# Mutations in a minibinder against bacterial single-stranded DNA-binding protein

The target was a bacterial single-stranded DNA-binding protein.

Target sequence: MASLNKVILIGNLGKDPEVKYLPSGIKLAKFSIATSERYKKGENWEEKTEWHNIVSFGKIAERAGDILKKGTSVYLEGRISTNAWETETGEKRHRTEIIASNLMALANRKEFQQETSGNEMSQPPMQQTVSEPPVDSVNDIDDDLPF

Starting binder sequence: DIIEELIRFIEELIREVEEAMAANQQSQQTSRRNRSATQRMYQQFLQQLYQLLQQLYQMQQEGGDDGDYDEDEIEDIAERVLYYEYFFYEPLED

Predicted starting complex, target first:
């Protein structure tokens, strides 16, 4: 049986991507994505956030630099790679990264509310008074779990 | 043609890794153990790069002169080469 190495994530960026170039001249973009899970502990719900380090190259890196910024919700596909090395002082280091093969910015809640003249539970057709989405004051915390 | 460009790119990266291996072998400012660990890391890079070269040569042979090849496989090879270039330059600065 062949092996498979595939990662699929939906999460939010913690800050703008770091964009730079390899010596070959190829663009690369690095960023982190937060994902969160809620789980029950006793009678309470708790929340665990995991940060994932992403690297991308070429056209994927260009797209990342063009469309992603702090707080952007993103769908991402890639593969995971862990490398180990030693520093000059002999310290052993490990780095796990996800090499992106595809990514898409997802619509945020502000856009969704503006377009759903009626959606969901709170959508009587006549409630189009929200020209400025209240979502701006409800950052990442209220719309989605801590990312 | 795209395969030939990728082959030349991998060959240049191989040369850069080989230069780093030679410099590491002659370094007197690091311990012997550290030089050996670094040498093994560079050897693993070379092994991976040569495997990718072999895949590209095989694709040239099977595709003949037309370059009738699987674009997804080319993109996978390119992405792997770029990751090795990235890793080769980044960890040396940590």
């Amino acid at each position: 049986m062949a092996s498979l190495n595939k990662v699929i994530l939906i999460g939010n960026l913690g800050k703008d991507p770091e964009v730079k170039y390899l010596p070959s001249g190829i663009k690369l973009a690095k960023f982190s994505i937060a994902t969160s899970e809620r789980y029950k502990k006793g009678e309470n719900w708790e929340e665990k956030t995991e940060w994932h380090n992403i690297v991308s190259f070429g056209k994927i890196a260009e797209r990342a630099g063009d469309i992603l910024k702090k707080g952007t919700s993103v769908y991402l596909e890639g593969r995971i790679s862990t490398n180990a090395w030693e520093t000059e002082t002999g310290e052993k280091r490990h780095r796990t990264e996800i090499i992106a093969s595809n990514l898409m910015a997802l619509a945020n809640r502000k856009e969704f509310q503006q377009e759903t003249s009626g959606n969901e539970m709170s959508q009587p057709p006549m409630q189009q008074t929200v020209s400025e989405p209240p979502v701006d004051s409800v950052n990442d915390i209220d719309d989605d779990l801590p990312f | 043609d795209i395969i030939e460009e990728l082959i030349r790119f991998i060959e240049e990266l191989i040369r850069e890794v080989e230069e780093a291996m030679a410099a590491n072998q002659q370094s007197q400012q690091t311990s012997r153990r550290n030089r050996s660990a670094t040498q093994r890391m560079y050897q693993q890079f070379l092994q991976q790069l040569y495997q990718l070269l072999q895949q590209l040569y095989q694709m040239q042979q099977e595709g003949g002169d037309d370059g009738d090849y699987d674009e997804d496989e080319i993109e996978d090879i390119a992405e792997r080469v770029l990751y090795y270039e990235y890793f080769f330059y980044e960890p040396l600065e940590d």

All structures and effects on binding described here were computed, and none was measured in an experiment.

## Tyr83Arg

Tyr83, in the binder's third helix, lay against target strand residues Val55, Phe57, Ser81 and Ile99 and hydrogen-bonded to the target's Asn83 and Glu97. Replacing it with arginine gave far lower predicted affinity than the starting design, which remained the incumbent.

Arginine still reached Phe57 and Ile99 and formed a hydrogen bond to Ser81, but lost Val55 and the tyrosine's hydrogen bonds. A flexible, charged chain was probably a poor substitute for a ring on this largely hydrophobic patch.

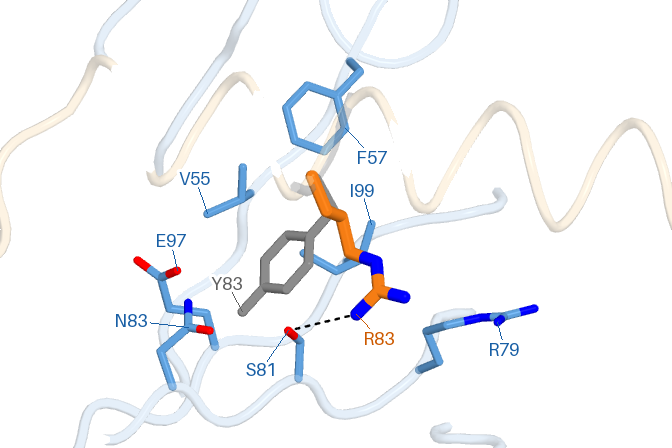
Tyr83Arg near target Val55, Phe57, Asn83, Glu97 and Ile99, with the old side chain gray, the new one orange and target residues blue. Only one of the repeated predictions is pictured each time, with dashes for its possible hydrogen bonds; the discussion ignores those that don't recur across predictions.

## Glu85Asn

Binder Glu85, also in the third helix, rested against target Leu22, Pro23 and Ser24 and hydrogen-bonded to both the backbone and side chain of Ser24. The asparagine mutant was predicted to bind far more weakly than the incumbent.

It could not be placed reliably on the target. Shorter and uncharged, asparagine may have been unable to reproduce the carboxylate's hold on the Ser24 loop.

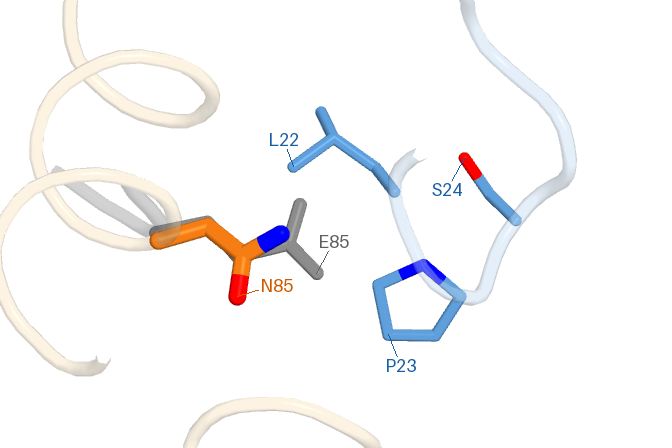
Glu85Asn beside target Leu22, Pro23 and Ser24.

## Tyr83Trp

Tryptophan replaced the binder tyrosine that covered target Val55, Phe57 and Ile99 and bonded to Asn83 and Glu97. Predicted affinity fell, though less than with arginine.

The indole contacted target Phe57, Ser81, Asn83 and Ile99, but Val55 and the hydrogen bonds were again lost. This suggested that an aromatic surface recovered only part of what tyrosine supplied with its ring and hydroxyl together.

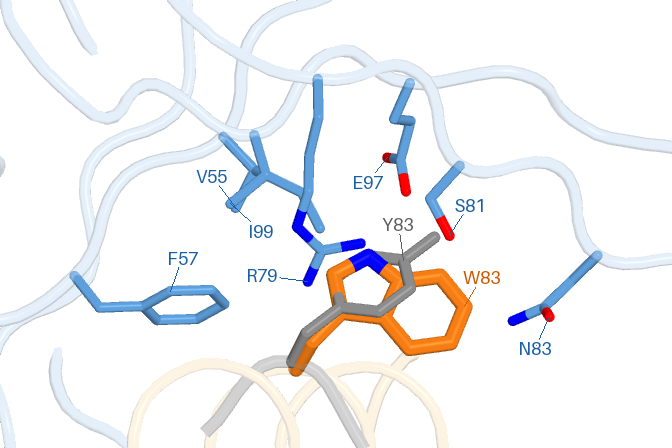
Tyr83Trp with target Val55, Phe57, Ser81, Asn83, Glu97 and Ile99.

## Glu85Met

Binder Glu85, the hydrogen-bond partner of target Ser24, was changed to methionine. This mutant was predicted to bind much more weakly.

Its position on the target was uncertain. Methionine has roughly the reach of glutamate but is a poor hydrogen-bond acceptor, so length alone appeared insufficient.

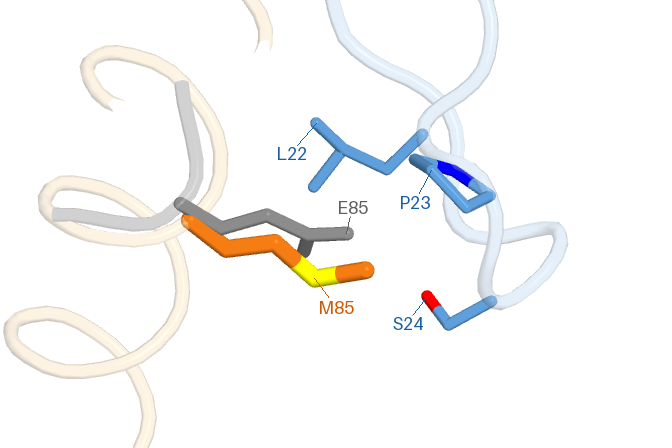
Glu85Met next to target Leu22, Pro23 and Ser24.

## Glu85Ser

Serine was substituted for binder Glu85, which spanned target Leu22, Pro23 and Ser24. Predicted affinity was lower than the incumbent's.

Ser85 only grazed Leu22 and made no bond to Ser24, and binder Leu82 also lost contact with Leu22. The hydroxyl was probably too close to the helix to reach the loop. The contacts did not explain why serine cost less than asparagine or methionine.

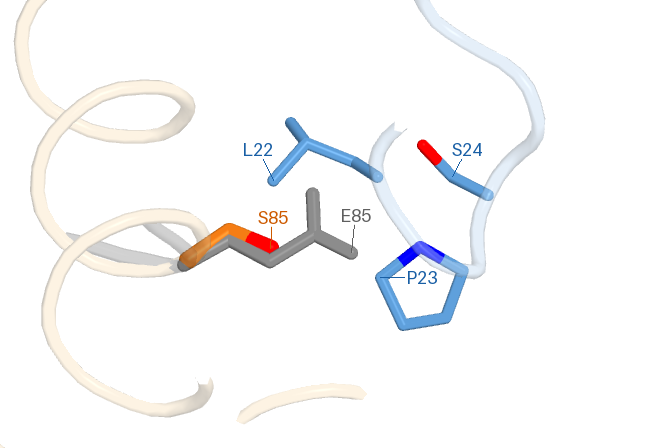
Glu85Ser with target Leu22, Pro23 and Ser24.

## Phe9His

Phe9, in the binder's first helix, leaned against target Ser24. With histidine there, predicted affinity was essentially unchanged, and the incumbent was kept.

His9 made the same contact, which apparently suited a polar ring as well as a nonpolar one.

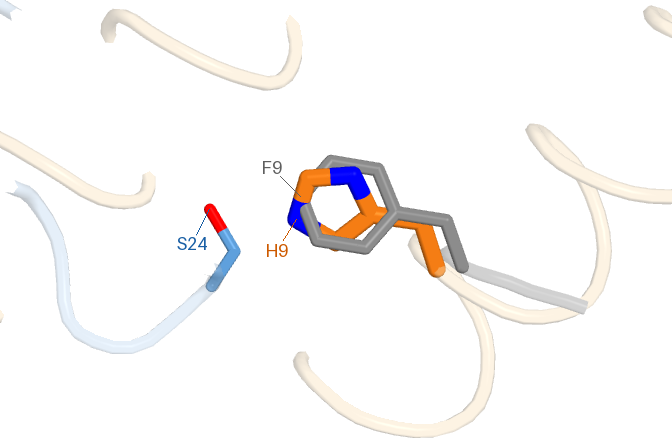
Phe9His beside target Ser24.

## Leu82Tyr

Leu82, in the binder's third helix, nestled among target Leu22, Ile26 and Phe57. Changing it to tyrosine sharply lowered predicted affinity.

Tyr82 retained Ile26 and Phe57 but lost Leu22. The binder also shifted on the target, and its Glu85 came away from Pro23. The larger ring probably did not fit the hydrophobic space that leucine had filled.

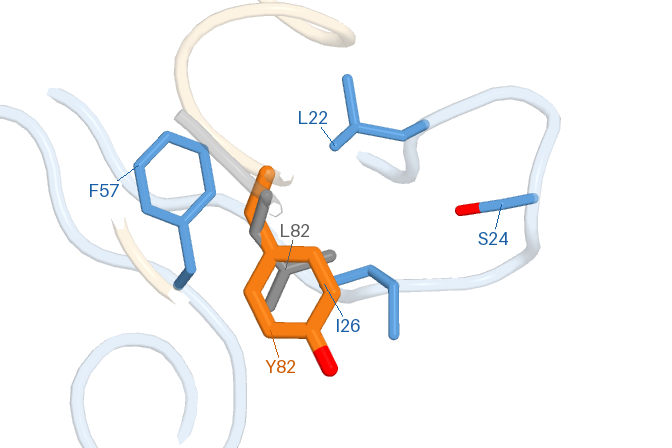
Leu82Tyr among target Leu22, Ser24, Ile26 and Phe57.

## Glu90Gln

Glu90, in the loop after the binder's third helix, formed a salt bridge with target Lys20. The glutamine mutant was predicted to bind about as tightly as the incumbent and was not retained.

Gln90 lost the bridge and only brushed target Lys30 and Arg95. The ion pair evidently contributed little, perhaps because water competed for these charges.

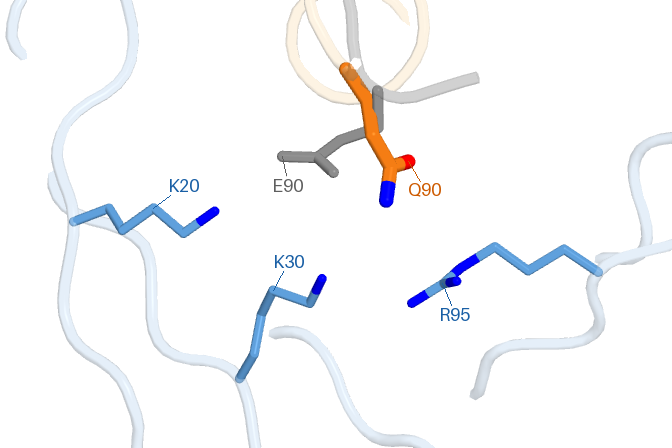
Glu90Gln near target Lys20, Lys30 and Arg95.

## Glu85Ile

Isoleucine took the place of binder Glu85, which lay along target Leu22 and Pro23 and bonded to Ser24. A large drop in predicted affinity followed.

No dependable binding arrangement emerged. A branched hydrocarbon cannot accept hydrogen bonds from Ser24, and together with the asparagine, methionine and serine mutants, this pointed to a need for both glutamate's length and its carboxylate.

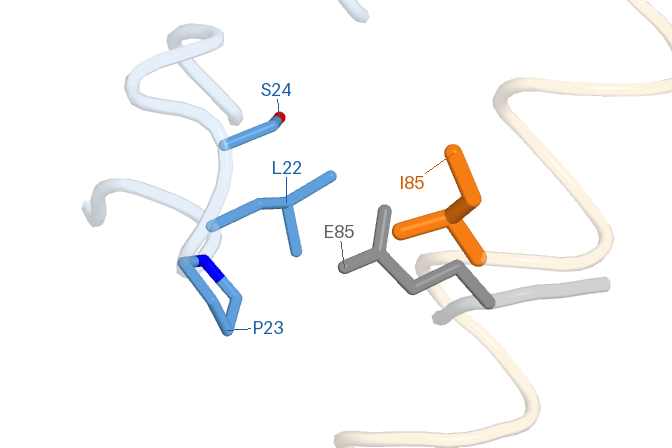
Glu85Ile alongside target Leu22, Pro23 and Ser24.

## Asn34Lys

Asn34, in the binder's second helix, made only glancing contact with target Glu86, Thr87 and Glu88. The lysine mutant was predicted to bind more tightly and became the incumbent.

Lys34 settled against Glu88. Its greater reach and positive charge probably suited this acidic stretch of the target, although no salt bridge was seen.

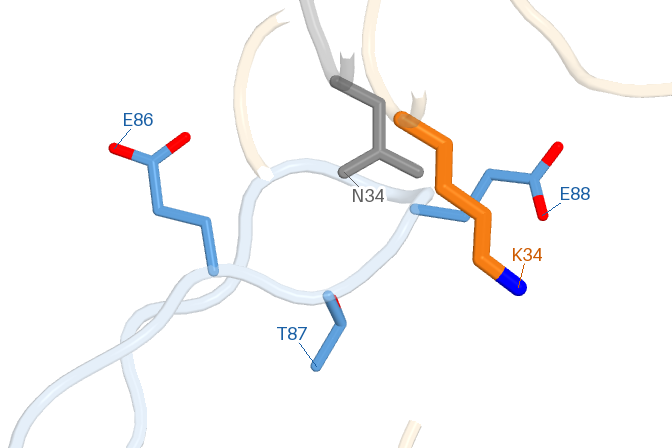
Asn34Lys with target Glu86, Thr87 and Glu88.

## Glu5Arg

Glu5, in the binder's first helix, had no persistent contact with the target. Mutating it to arginine left predicted affinity level with that of the Asn34Lys incumbent, which was kept.

Arg5 touched Phe147, the target's C-terminal residue. That acidic tail is probably mobile, which may explain why the added contact brought no benefit.

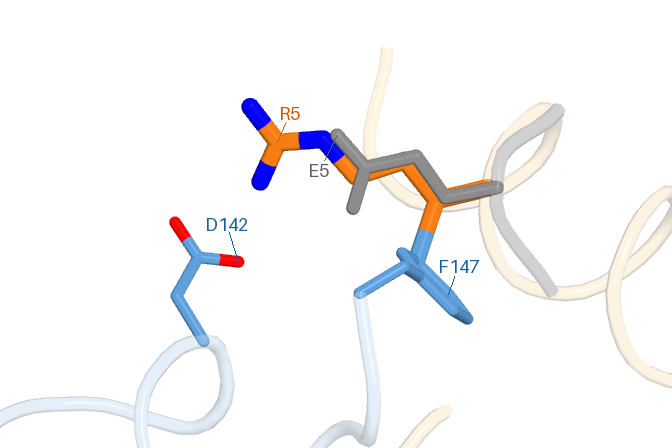
Glu5Arg with target Asp142 and Phe147.

## Tyr86His

Tyr86, in the binder's third helix, lay against target Lys30, Val55, Phe57 and Glu97 and hydrogen-bonded to Lys30 and Glu97. With histidine in its place, the binder was predicted to bind far more weakly.

His86 contacted target Leu28, Lys30, Val55 and Phe57 but formed none of the hydrogen bonds. The smaller, more polar ring probably fell short of Glu97 and matched the hydrophobic surface less well.

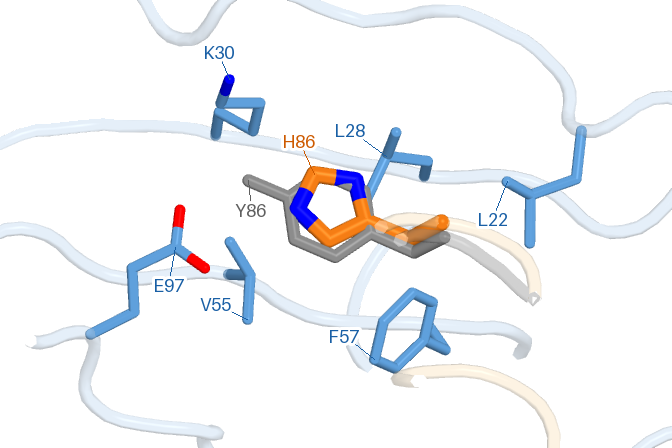
Tyr86His among target Leu28, Lys30, Val55, Phe57 and Glu97.

## Tyr86Gln

Glutamine replaced binder Tyr86, whose ring covered target Val55 and Phe57 and whose hydroxyl bonded to Lys30 and Glu97. Predicted affinity was much lower than the incumbent's.

The model gave no trustworthy placement for this mutant. An amide can form hydrogen bonds, but glutamine likely lacked both the reach and the nonpolar surface of tyrosine.

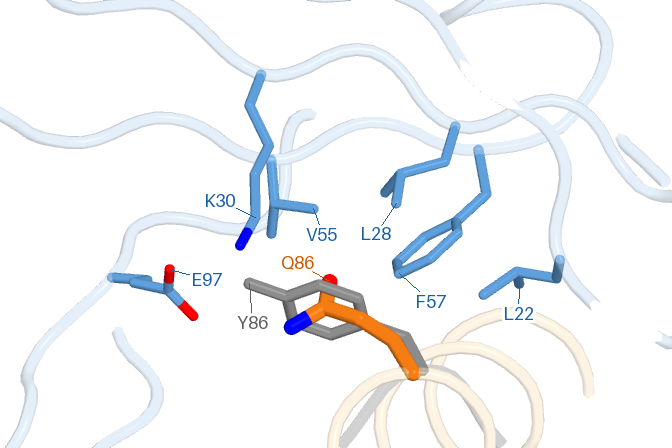
Tyr86Gln near target Lys30, Val55, Phe57 and Glu97.

## Arg33Ile

Arg33, in the binder's second helix, skimmed target Glu86, Glu88, Thr89 and Gly90. Substituting isoleucine made no appreciable difference to predicted affinity, so the mutation was not carried forward.

Ile33 remained in faint contact with Glu86 and Gly90, while binder Ser31 gained a hydrogen bond to the backbone of target Glu88. Position 33 seemed too loosely engaged for its charge to matter much.

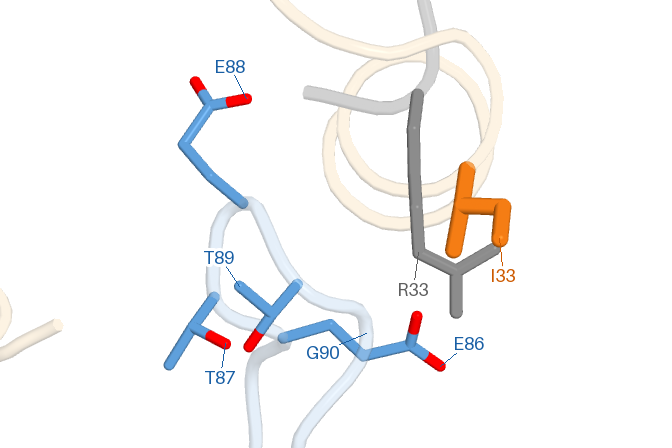
Arg33Ile beside target Glu86, Thr87, Glu88, Thr89 and Gly90.

## Glu79Asn

Glu79, in the binder's third helix, formed a salt bridge with target Arg79 and rested against target Ile99. Predicted affinity was higher with asparagine, and this mutant, which also carried Asn34Lys, became the incumbent.

Asn79 made only light contact with target Phe57, Ile60, Ile99, Ala100 and Ser101, and binder Asp76 took over the salt bridge to Arg79. Binder Tyr83 gained close contact with target Glu97, as did binder Glu90 with target Arg95. A shorter, neutral side chain beside these mostly hydrophobic residues may have let the helix seat better without sacrificing the ion pair.

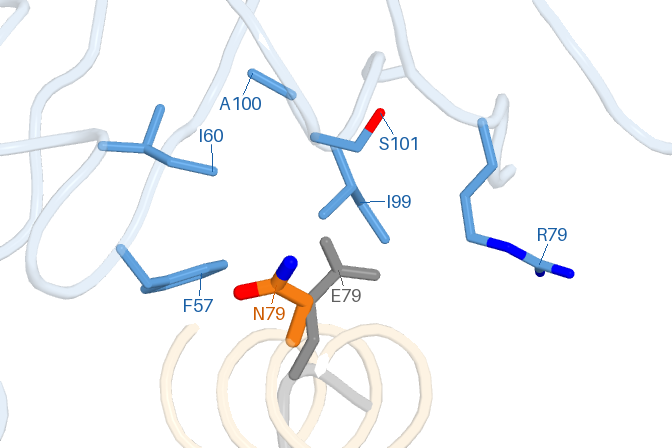
Glu79Asn with target Phe57, Ile60, Arg79, Ile99, Ala100 and Ser101.

## Tyr86Leu

In the new incumbent, binder Tyr86 contacted target Phe57 and hydrogen-bonded to Lys30 and Glu97. Its leucine mutant was predicted to bind more weakly and was set aside.

Leu86 touched target Leu22 and Phe57 but lost Lys30 and Glu97. Binder Glu85 also lost its packing against target Ser24, and binder Phe87 and Glu90 theirs against target Arg95. The penalty was milder than for histidine or glutamine, although those were tested on an earlier incumbent. Hydrophobic contact therefore seemed to supply part of tyrosine's contribution, and its hydroxyl another part.

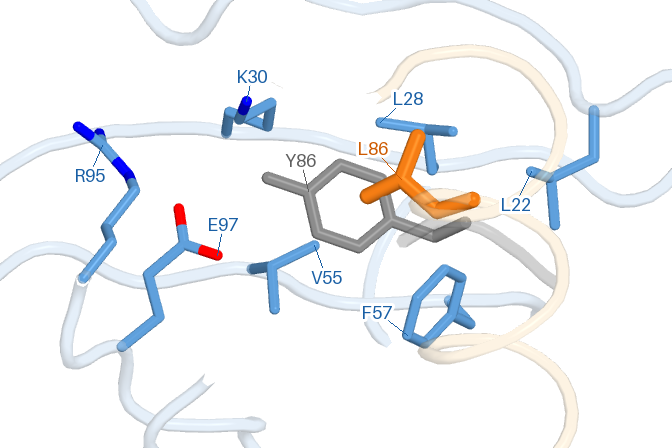
Tyr86Leu among target Leu22, Lys30, Phe57, Arg95 and Glu97.

## The final design

The best design combined Asn34Lys and Glu79Asn. It was predicted to bind far more tightly than the starting design, and its interface was modelled with confidence.

Final binder sequence: DIIEELIRFIEELIREVEEAMAANQQSQQTSRRKRSATQRMYQQFLQQLYQLLQQLYQMQQEGGDDGDYDEDEIEDIANRVLYYEYFFYEPLED

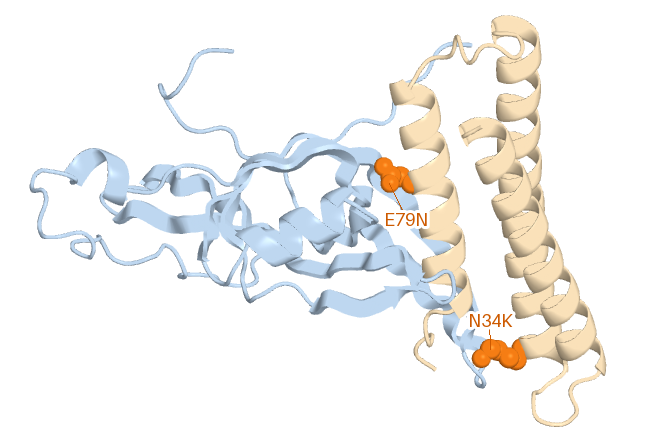
The final complex, with the target pale blue, the binder pale orange and the side chains that differ from the start as orange spheres.

## What the predictions favored

The binder's third helix carried the interface, and the predictions favored leaving its core intact. Position 82 suited a compact hydrophobic leucine among target Leu22, Ile26 and Phe57. Positions 83 and 86 suited tyrosines, with rings against the surface around target Phe57 and hydroxyls bonding to target Asn83 and Glu97 (from 83) and Lys30 and Glu97 (from 86). Position 85 called for a glutamate long enough to hold the backbone and side chain of target Ser24.

The predicted gains lay around this core: lysine at binder position 34, against target Glu88, and a short, neutral asparagine at 79, with binder Asp76 pairing with target Arg79. Binder positions 5, 9, 33 and 90 each tolerated the substitution tried, without benefit. The changes to avoid, according to the predictions, were a bulky ring at 82, short or nonpolar replacements at 85, and side chains at 83 or 86 that gave up tyrosine's hydrogen bonds, especially polar or charged ones that also offered less hydrophobic surface.